Q: The target is a bacterial 4Fe-4S Mo/W bis-MGD-type domain-containing protein.

Target sequence: MKERRLTCIGCPMGCQLTVTMEGNEVLSVEGNTCPRGDIYARKEVTNPTRIVTSTIAITGGDKERISCKTATDVPKEKMFDVMKEINRTVVMAPKKRGDILIENAAGTGVSVIATRDIVIRDIEKRA

Starting nanobody: QVQLQESGGGLVQAGGSLRLSCAASGNISDLKVMGWYRQAPGKEREFVAAISKYGSTDYADSVKGRFTISRDNAKNTVYLQMNSLKPEDTAVYYCASSYIRYWGQGTQVTVSS

Computed backbone of the complex, before any changes:
Amino acid sequence: MKERRLTCIGCPMGCQLTVTMEGNEVLSVEGNTCPRGDIYARKEVTNPTRIVTSTIAITGGDKERISCKTATDVPKEKMFDVMKEINRTVVMAPKKRGDILIENAAGTGVSVIATRDIVIRDIEKRA
Amino acid sequence: QVQLQESGGGLVQAGGSLRLSCAASGNISDLKVMGWYRQAPGKEREFVAAISKYGSTDYADSVKGRFTISRDNAKNTVYLQMNSLKPEDTAVYYCASSYIRYWGQGTQVTVSS
Repeated sequence: MKERRLTCIGCPMGCQLTVTMEGNEVLSVEGNTCPRGDIYARKEVTNPTRIVTSTIAITGGDKERISCKTATDVPKEKMFDVMKEINRTVVMAPKKRGDILIENAAGTGVSVIATRDIVIRDIEKRA
Repeated sequence: QVQLQESGGGLVQAGGSLRLSCAASGNISDLKVMGWYRQAPGKEREFVAAISKYGSTDYADSVKGRFTISRDNAKNTVYLQMNSLKPEDTAVYYCASSYIRYWGQGTQVTVSS
């Protein structure tokens, strides 16, 4: 039996929560002032997820990087692998907001999408 | 500096096939992405296809299912296999890489009806 202490992020109250566990099973949640604190605590200790936001390198565009995010939450334990894939990826312009930049990032089934537009850069041949 | 050499263009009848090649040379320490753009007379340059050094591909909607991009990392060469060609595919095709600063001369593809 062990306790985990969390601060609730589900509402402005910021309740200090104590979660009592045995293995991976939640036995109790204490300290929440509303049902959202209980729900948050149980999810966070068993299946935490996050949105990842970042930038991806882009070539042939009027900017050098394109802002992006995961389309939905990914498992928290996969965030590093998602960021690793983001950091090694280069895409080609143009891109529009919502375009898929990485499909099935880090095997999560979640895509990384563009959050801005990047247009093709007009350049001429170098002699 | 990076040099890109396009080849493989030509005249072909509708429904036919062509294979474009682009070889990169010079100071090419890390070509993370290579690909193709095209420009038809009187039109803006448009994206065609790209491939990462890890094998991930991206295609314009207009060419999906007809064009296949591939690359040989040992030769720093990208290929565009163009099947089921249409008159609308007529354009100058330009190779591009991670280090593109200028467009090259390209290779002309002409598809007759």

A: All structures and binding effects here are computed, not measured, and may be mistaken.

Q: Numbering each chain sequentially, what do the binder mutations S98→R and Y102→N in CDR3 do?

A: Predicted affinity decreases. The backbone of S98 hydrogen-bonds to target T59, and Y102 rests against target R126. The variant has no reliable pose, so its contacts are unknown. The starting design remains the parent.

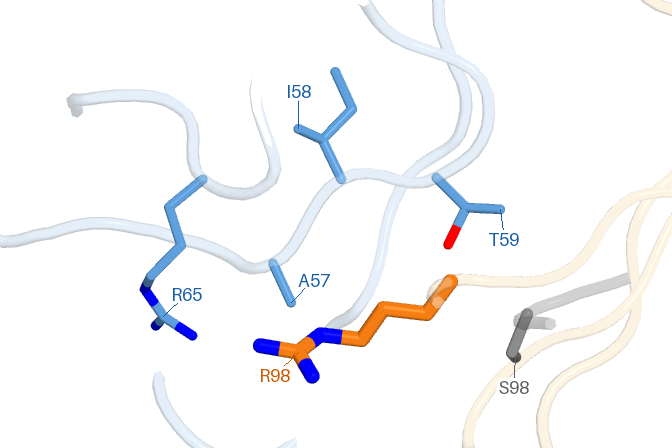
S98→R near target A57, I58, T59 and R65, with the old side chain gray, the new one orange and target residues blue. In every panel, a dashed line is a polar contact in that particular model; the discussion ignores those that don't recur across predictions.

Q: What about I100→D, also in CDR3?

A: It lowers predicted affinity. I100 bonds to target R121 through its backbone, which aspartate could also do, but the variant cannot be placed confidently. The charged side chain may suit these surroundings poorly.

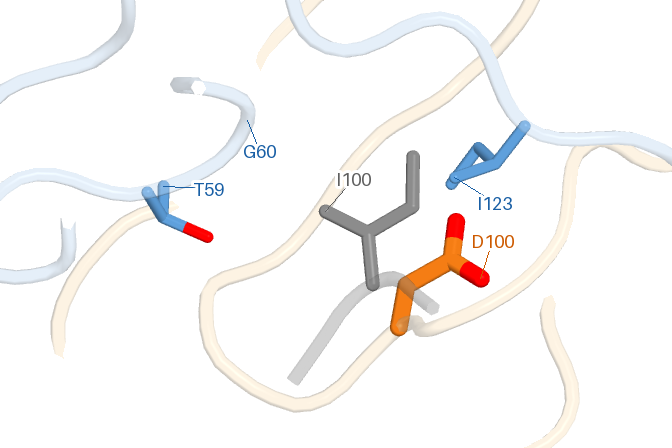
I100→D overlaid on the parent's pose, near target T59, G60 and I123.

Q: And Y54→H in CDR2?

A: Predicted affinity falls. Y54 lies against target R88. A smaller ring might cover that arginine less well, though the variant's placement is uncertain.

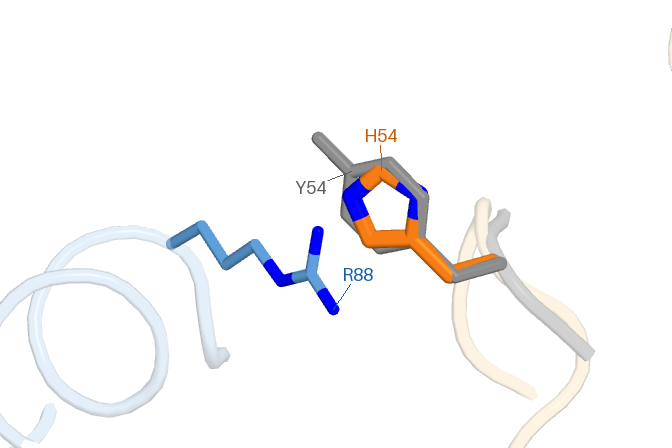
Y54→H overlaid on the parent's pose, beside target R88.

Q: How does G35→W in CDR1 fare with I100→M?

A: The pair decreases predicted affinity and leaves no clear pose. G35 grazes target M92, so tryptophan may lack room there, but replacing I100, the partner of target R121, could also contribute.

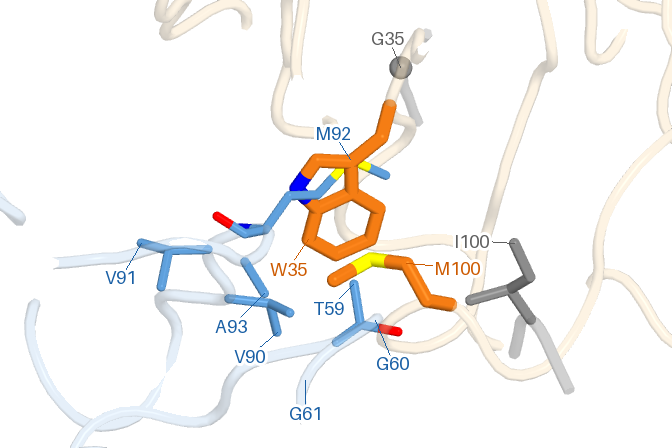
G35→W and I100→M overlaid on the parent's pose, near target T59, G60, V90 and M92.

Q: What happens with the CDR3 charge reversal R101→D?

A: Predicted affinity drops, and the model settles on no pose. R101 only brushes target I123, which does little to explain the loss.

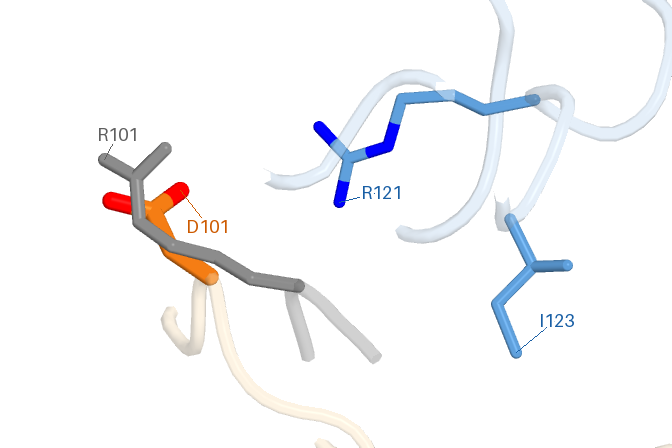
R101→D near target R121 and I123.

Q: And K32→L in CDR1 with I100→S?

A: This round reduces predicted affinity. In the parent, K32 sits against target V90 and I100 bonds to target R121. The new contacts are unresolved, and neither mutation can be singled out.

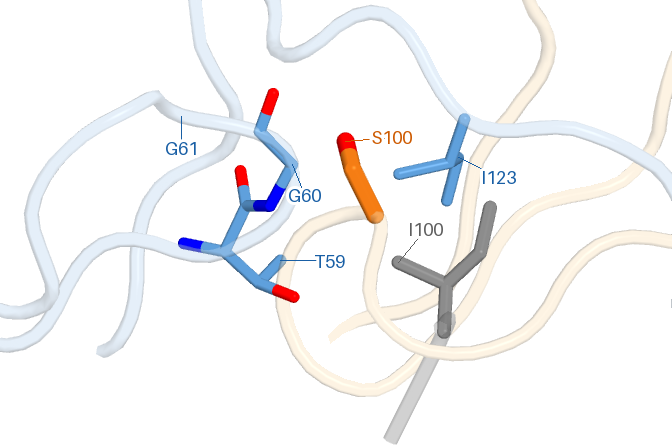
I100→S overlaid on the parent's pose, near target T59, G60, G61 and I123.

Q: What about V33→I in CDR1 with D58→S in CDR2?

A: Predicted affinity decreases. V33 nestles against target V90 and M92, while D58 forms a salt bridge with target K95. Serine lacks the charge for that bridge and isoleucine adds bulk. Either could matter, but there is no dependable pose to check.

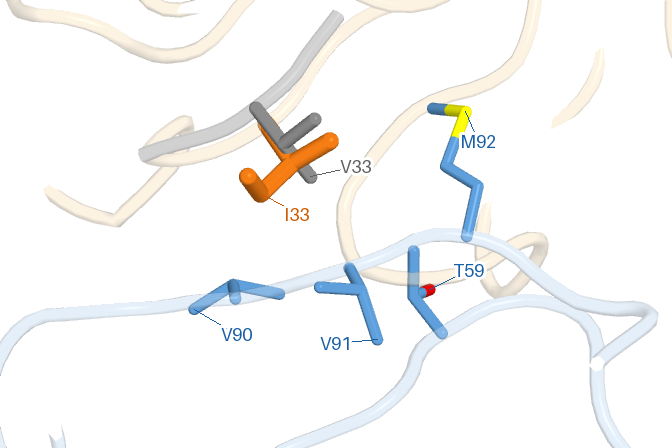
V33→I overlaid on the parent's pose, near target V90, V91 and M92.

Q: How do K32→Y and V33→L do together?

A: They lower predicted affinity. Both original residues touch target V90, and V33 also meets target M92. Two bulkier side chains may crowd this stretch, though their placement is uncertain.

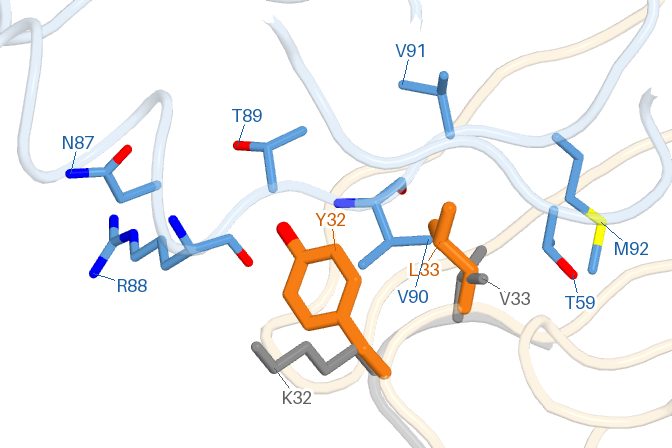
K32→Y and V33→L overlaid on the parent's pose, along target N87 to M92.

Q: And V33→L alone?

A: Predicted affinity falls here too, without a trustworthy pose. Leucine is still hydrophobic, so the surface at target V90 and M92 probably prefers valine's compact shape.

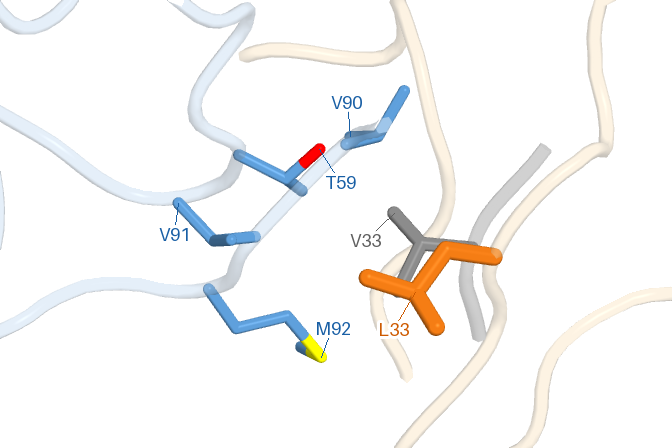
V33→L near target T59, V90, V91 and M92.

Q: What do S98→D and Y102→V do?

A: Predicted affinity increases greatly, and this becomes the parent. D98 only skims target T59 and V90, without the backbone bond S98 had, and V102 has no stable contact where Y102 met target R126. Elsewhere, binder K32 gains packing against target R88, and binder W103 trades packing on target I123 for a hydrogen bond to the backbone of target R121. The benefit may come from the interface resettling, since the mutated residues' own contacts don't explain it.

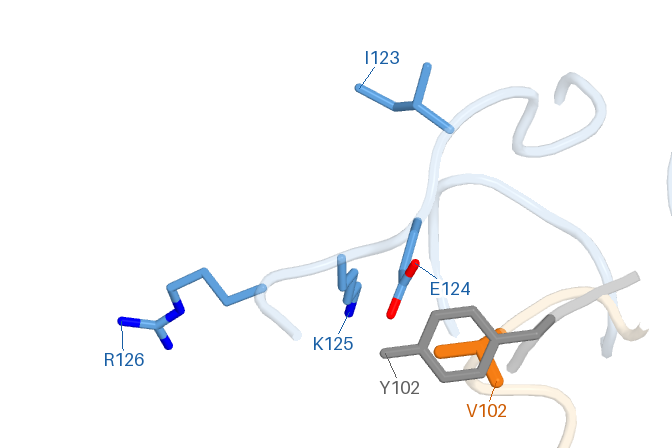
Y102→V near target I123, E124, K125 and R126.

Q: On that parent, what about M34→Y in CDR1 with D98→Y?

A: Predicted affinity drops sharply. M34 lightly touches target M92, as D98 does target T59 and V90. Two large rings may not fit, but no credible pose emerges to show it.

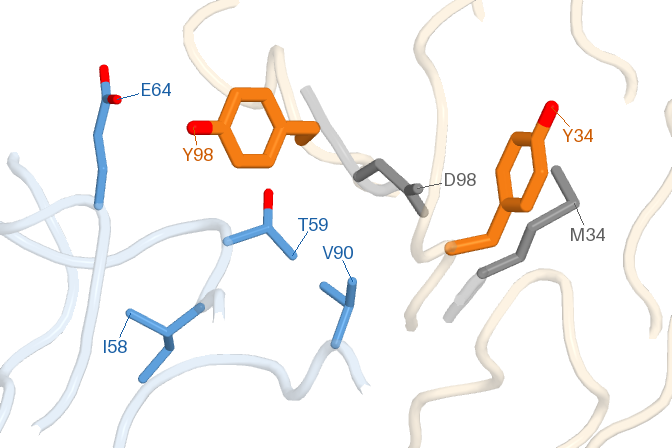
M34→Y and D98→Y near target I58, T59, E64 and V90.

Q: And K32→Y with S97→H in CDR3?

A: There is a large decrease in predicted affinity. K32 lies along target R88 and V90, and the backbone of S97 bonds to target T59. The variant cannot be placed reliably, and this round doesn't separate the two mutations.

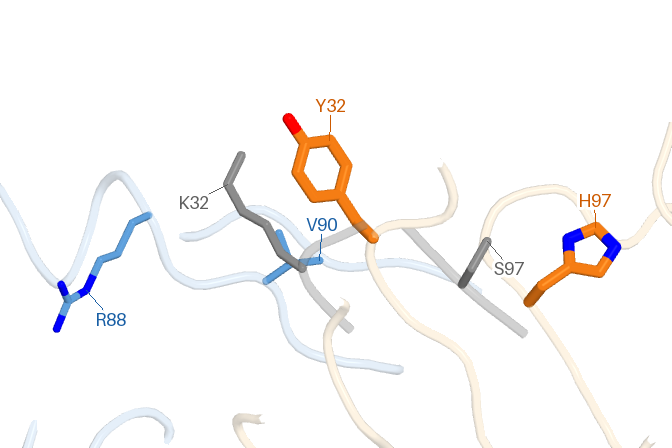
K32→Y and S97→H with target R88 and V90.

Q: How about Y54→I with R101→Y?

A: Predicted affinity decreases. I54 loses the tyrosine's contact with target R88. Where R101 just grazed target R121, Y101 packs against target R121 and R126 and makes a backbone bond to the latter. However, binder I100 and W103 both lose their hydrogen bonds to target R121, and the losses apparently outweigh the gains.

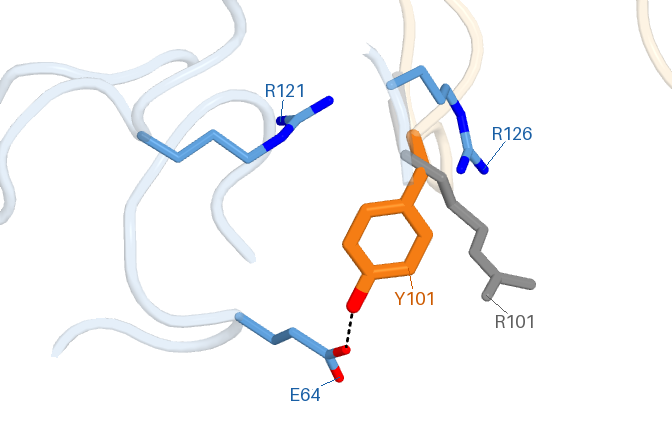
R101→Y near target E64, R121 and R126.

Q: What does K32→Y do by itself?

A: It cuts predicted affinity steeply and leaves the pose unresolved. Lysine's slender, flexible chain can lie across target R88 and V90 in a way that a rigid ring presumably cannot.

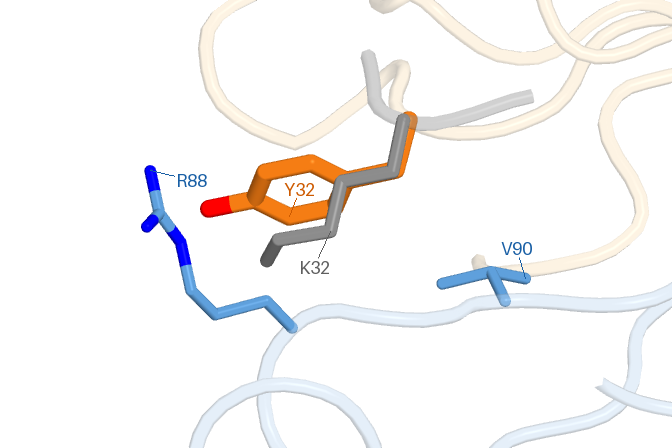
K32→Y overlaid on the parent's pose, beside target R88 and V90.

Q: And I100→Y?

A: Predicted affinity falls a long way. In this parent, the backbone of I100 bonds to target T59 and R121. Tyrosine gives no convincing pose, perhaps because isoleucine helps shape the loop for those bonds.

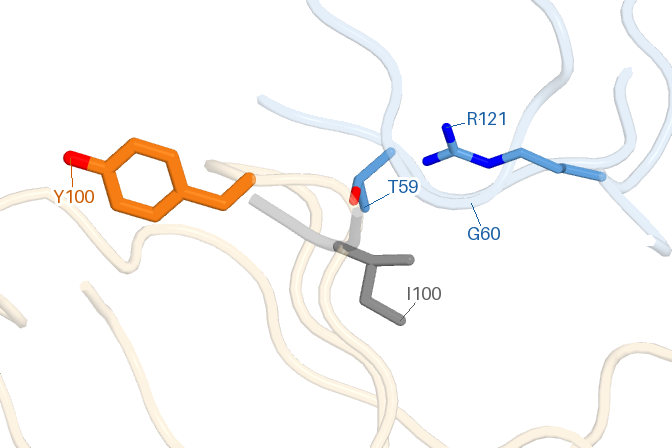
I100→Y overlaid on the parent's pose, near target T59, G60 and R121.

Q: What about V102→Y, restoring the original residue?

A: Predicted affinity decreases sharply, and the pose becomes uncertain. V102 has no lasting target contact here, so lost packing isn't the explanation. This variant is the starting design plus S98→D, which suggests that the earlier gain needed the valine.

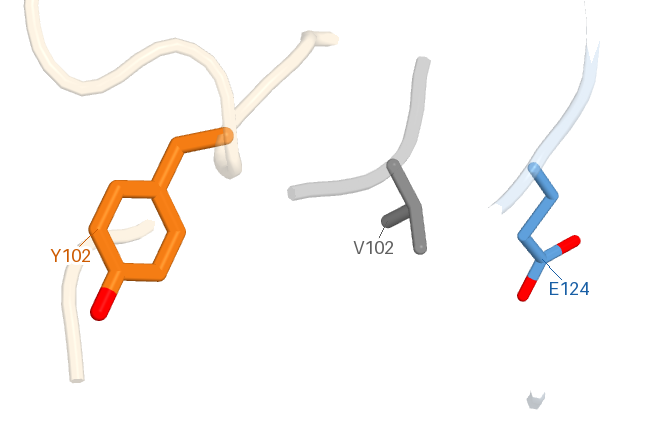
V102→Y overlaid on the parent's pose, near target E124.

Q: What happens with S52→Q in CDR2?

A: Predicted affinity increases, and Q52 joins D98 and V102 in the parent. Serine has no stable contact, whereas the longer glutamine rests on target T89 and hydrogen-bonds to the backbone of target V90. Binder K32 gains a bond to the backbone of target N87, and binder Y54 gains one to target T89, while binder W103 loses its bond to target R121. Glutamine's reach and polar amide seem to secure this side of the interface.

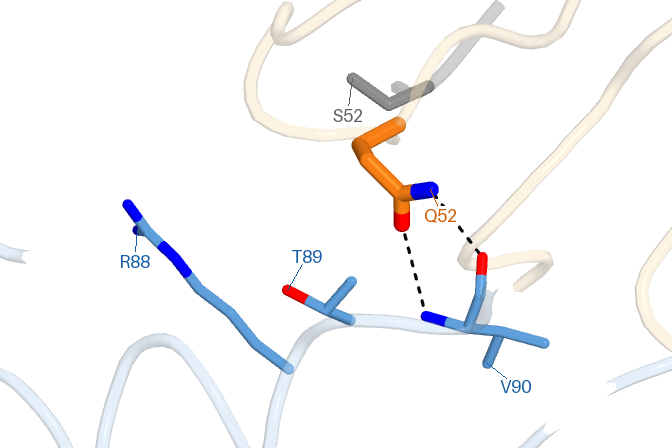
S52→Q beside target R88, T89 and V90.

Q: And D98→E?

A: It lowers predicted affinity. In this parent, D98 makes a backbone bond to target T59, which E98 keeps while adding packing there. But binder S97 loses its bond to target T59, and binder K32 loses its contacts with target N87 and R88. With the charge unchanged, the extra length is the likely cause.

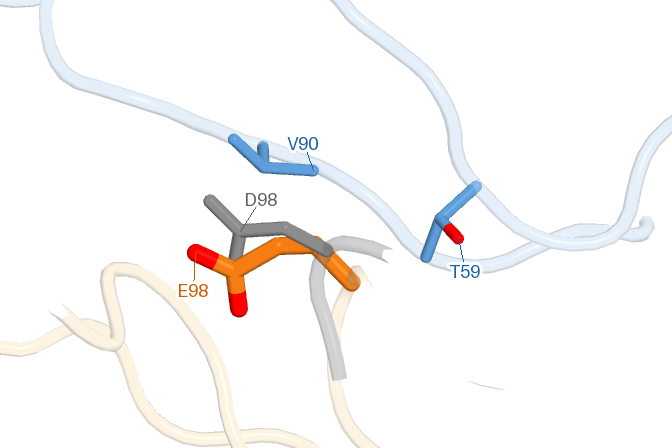
D98→E near target T59 and V90.

Q: What does V102→Y do with Q52 present?

A: Predicted affinity is essentially unchanged, so the parent keeps valine. V102 now sits against target I123, while tyrosine meets target K125 and R126 instead. The same mutation was very costly before, so the contacts around Q52 may make the binder more tolerant here.

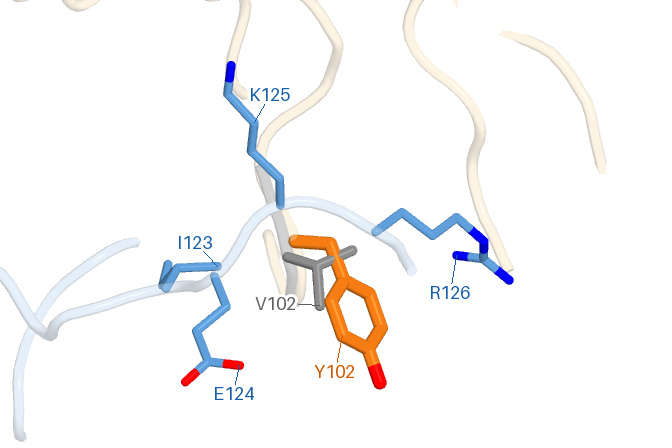
V102→Y near target I123, E124, K125 and R126.

Q: Which design comes out best overall?

A: The one carrying S52→Q, S98→D and Y102→V. Its predicted affinity is far above the starting design's, and its interface is modelled with moderate confidence.

Final sequence: QVQLQESGGGLVQAGGSLRLSCAASGNISDLKVMGWYRQAPGKEREFVAAIQKYGSTDYADSVKGRFTISRDNAKNTVYLQMNSLKPEDTAVYYCASDYIRVWGQGTQVTVSS

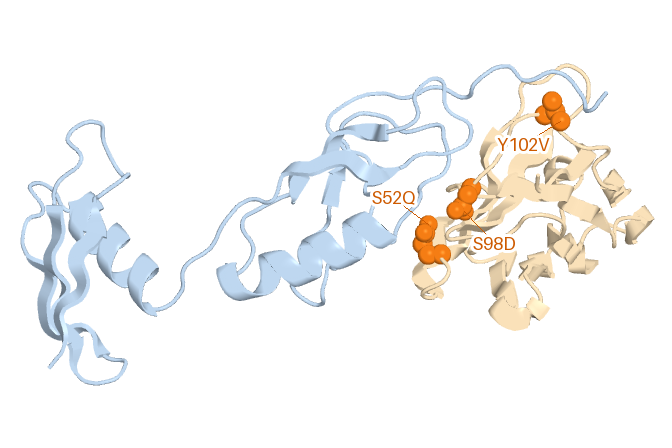
The final complex, with the target pale blue, the binder pale orange and the side chains changed from the start as orange spheres.

Q: What does this target want from a binder?

A: The predictions favor a hydrophobic cradle for target M92, built from binder V33, Y37, F47 and A50, with compact valine at 33. Along target N87 to V90, they favor side chains that both pack and hydrogen-bond: flexible K32, long polar Q52 and aromatic Y54. Acidic binder D58 pairs with target K95, though its contribution is never isolated.

In CDR3, binder S97 and D98 hold target T59, and binder I100 holds target R121, all through backbone bonds, so loop shape probably matters. Aspartate is preferred to glutamate at 98, and isoleucine to aspartate or tyrosine at 100. Hydrophobic binder V102 and framework W103 cover target I123, with valine the safer choice at 102 across backgrounds.

The predictions argue against a ring at binder position 32, more bulk at 33, histidine at 54, a charge reversal at 101, and new contacts that come at the cost of existing hydrogen bonds.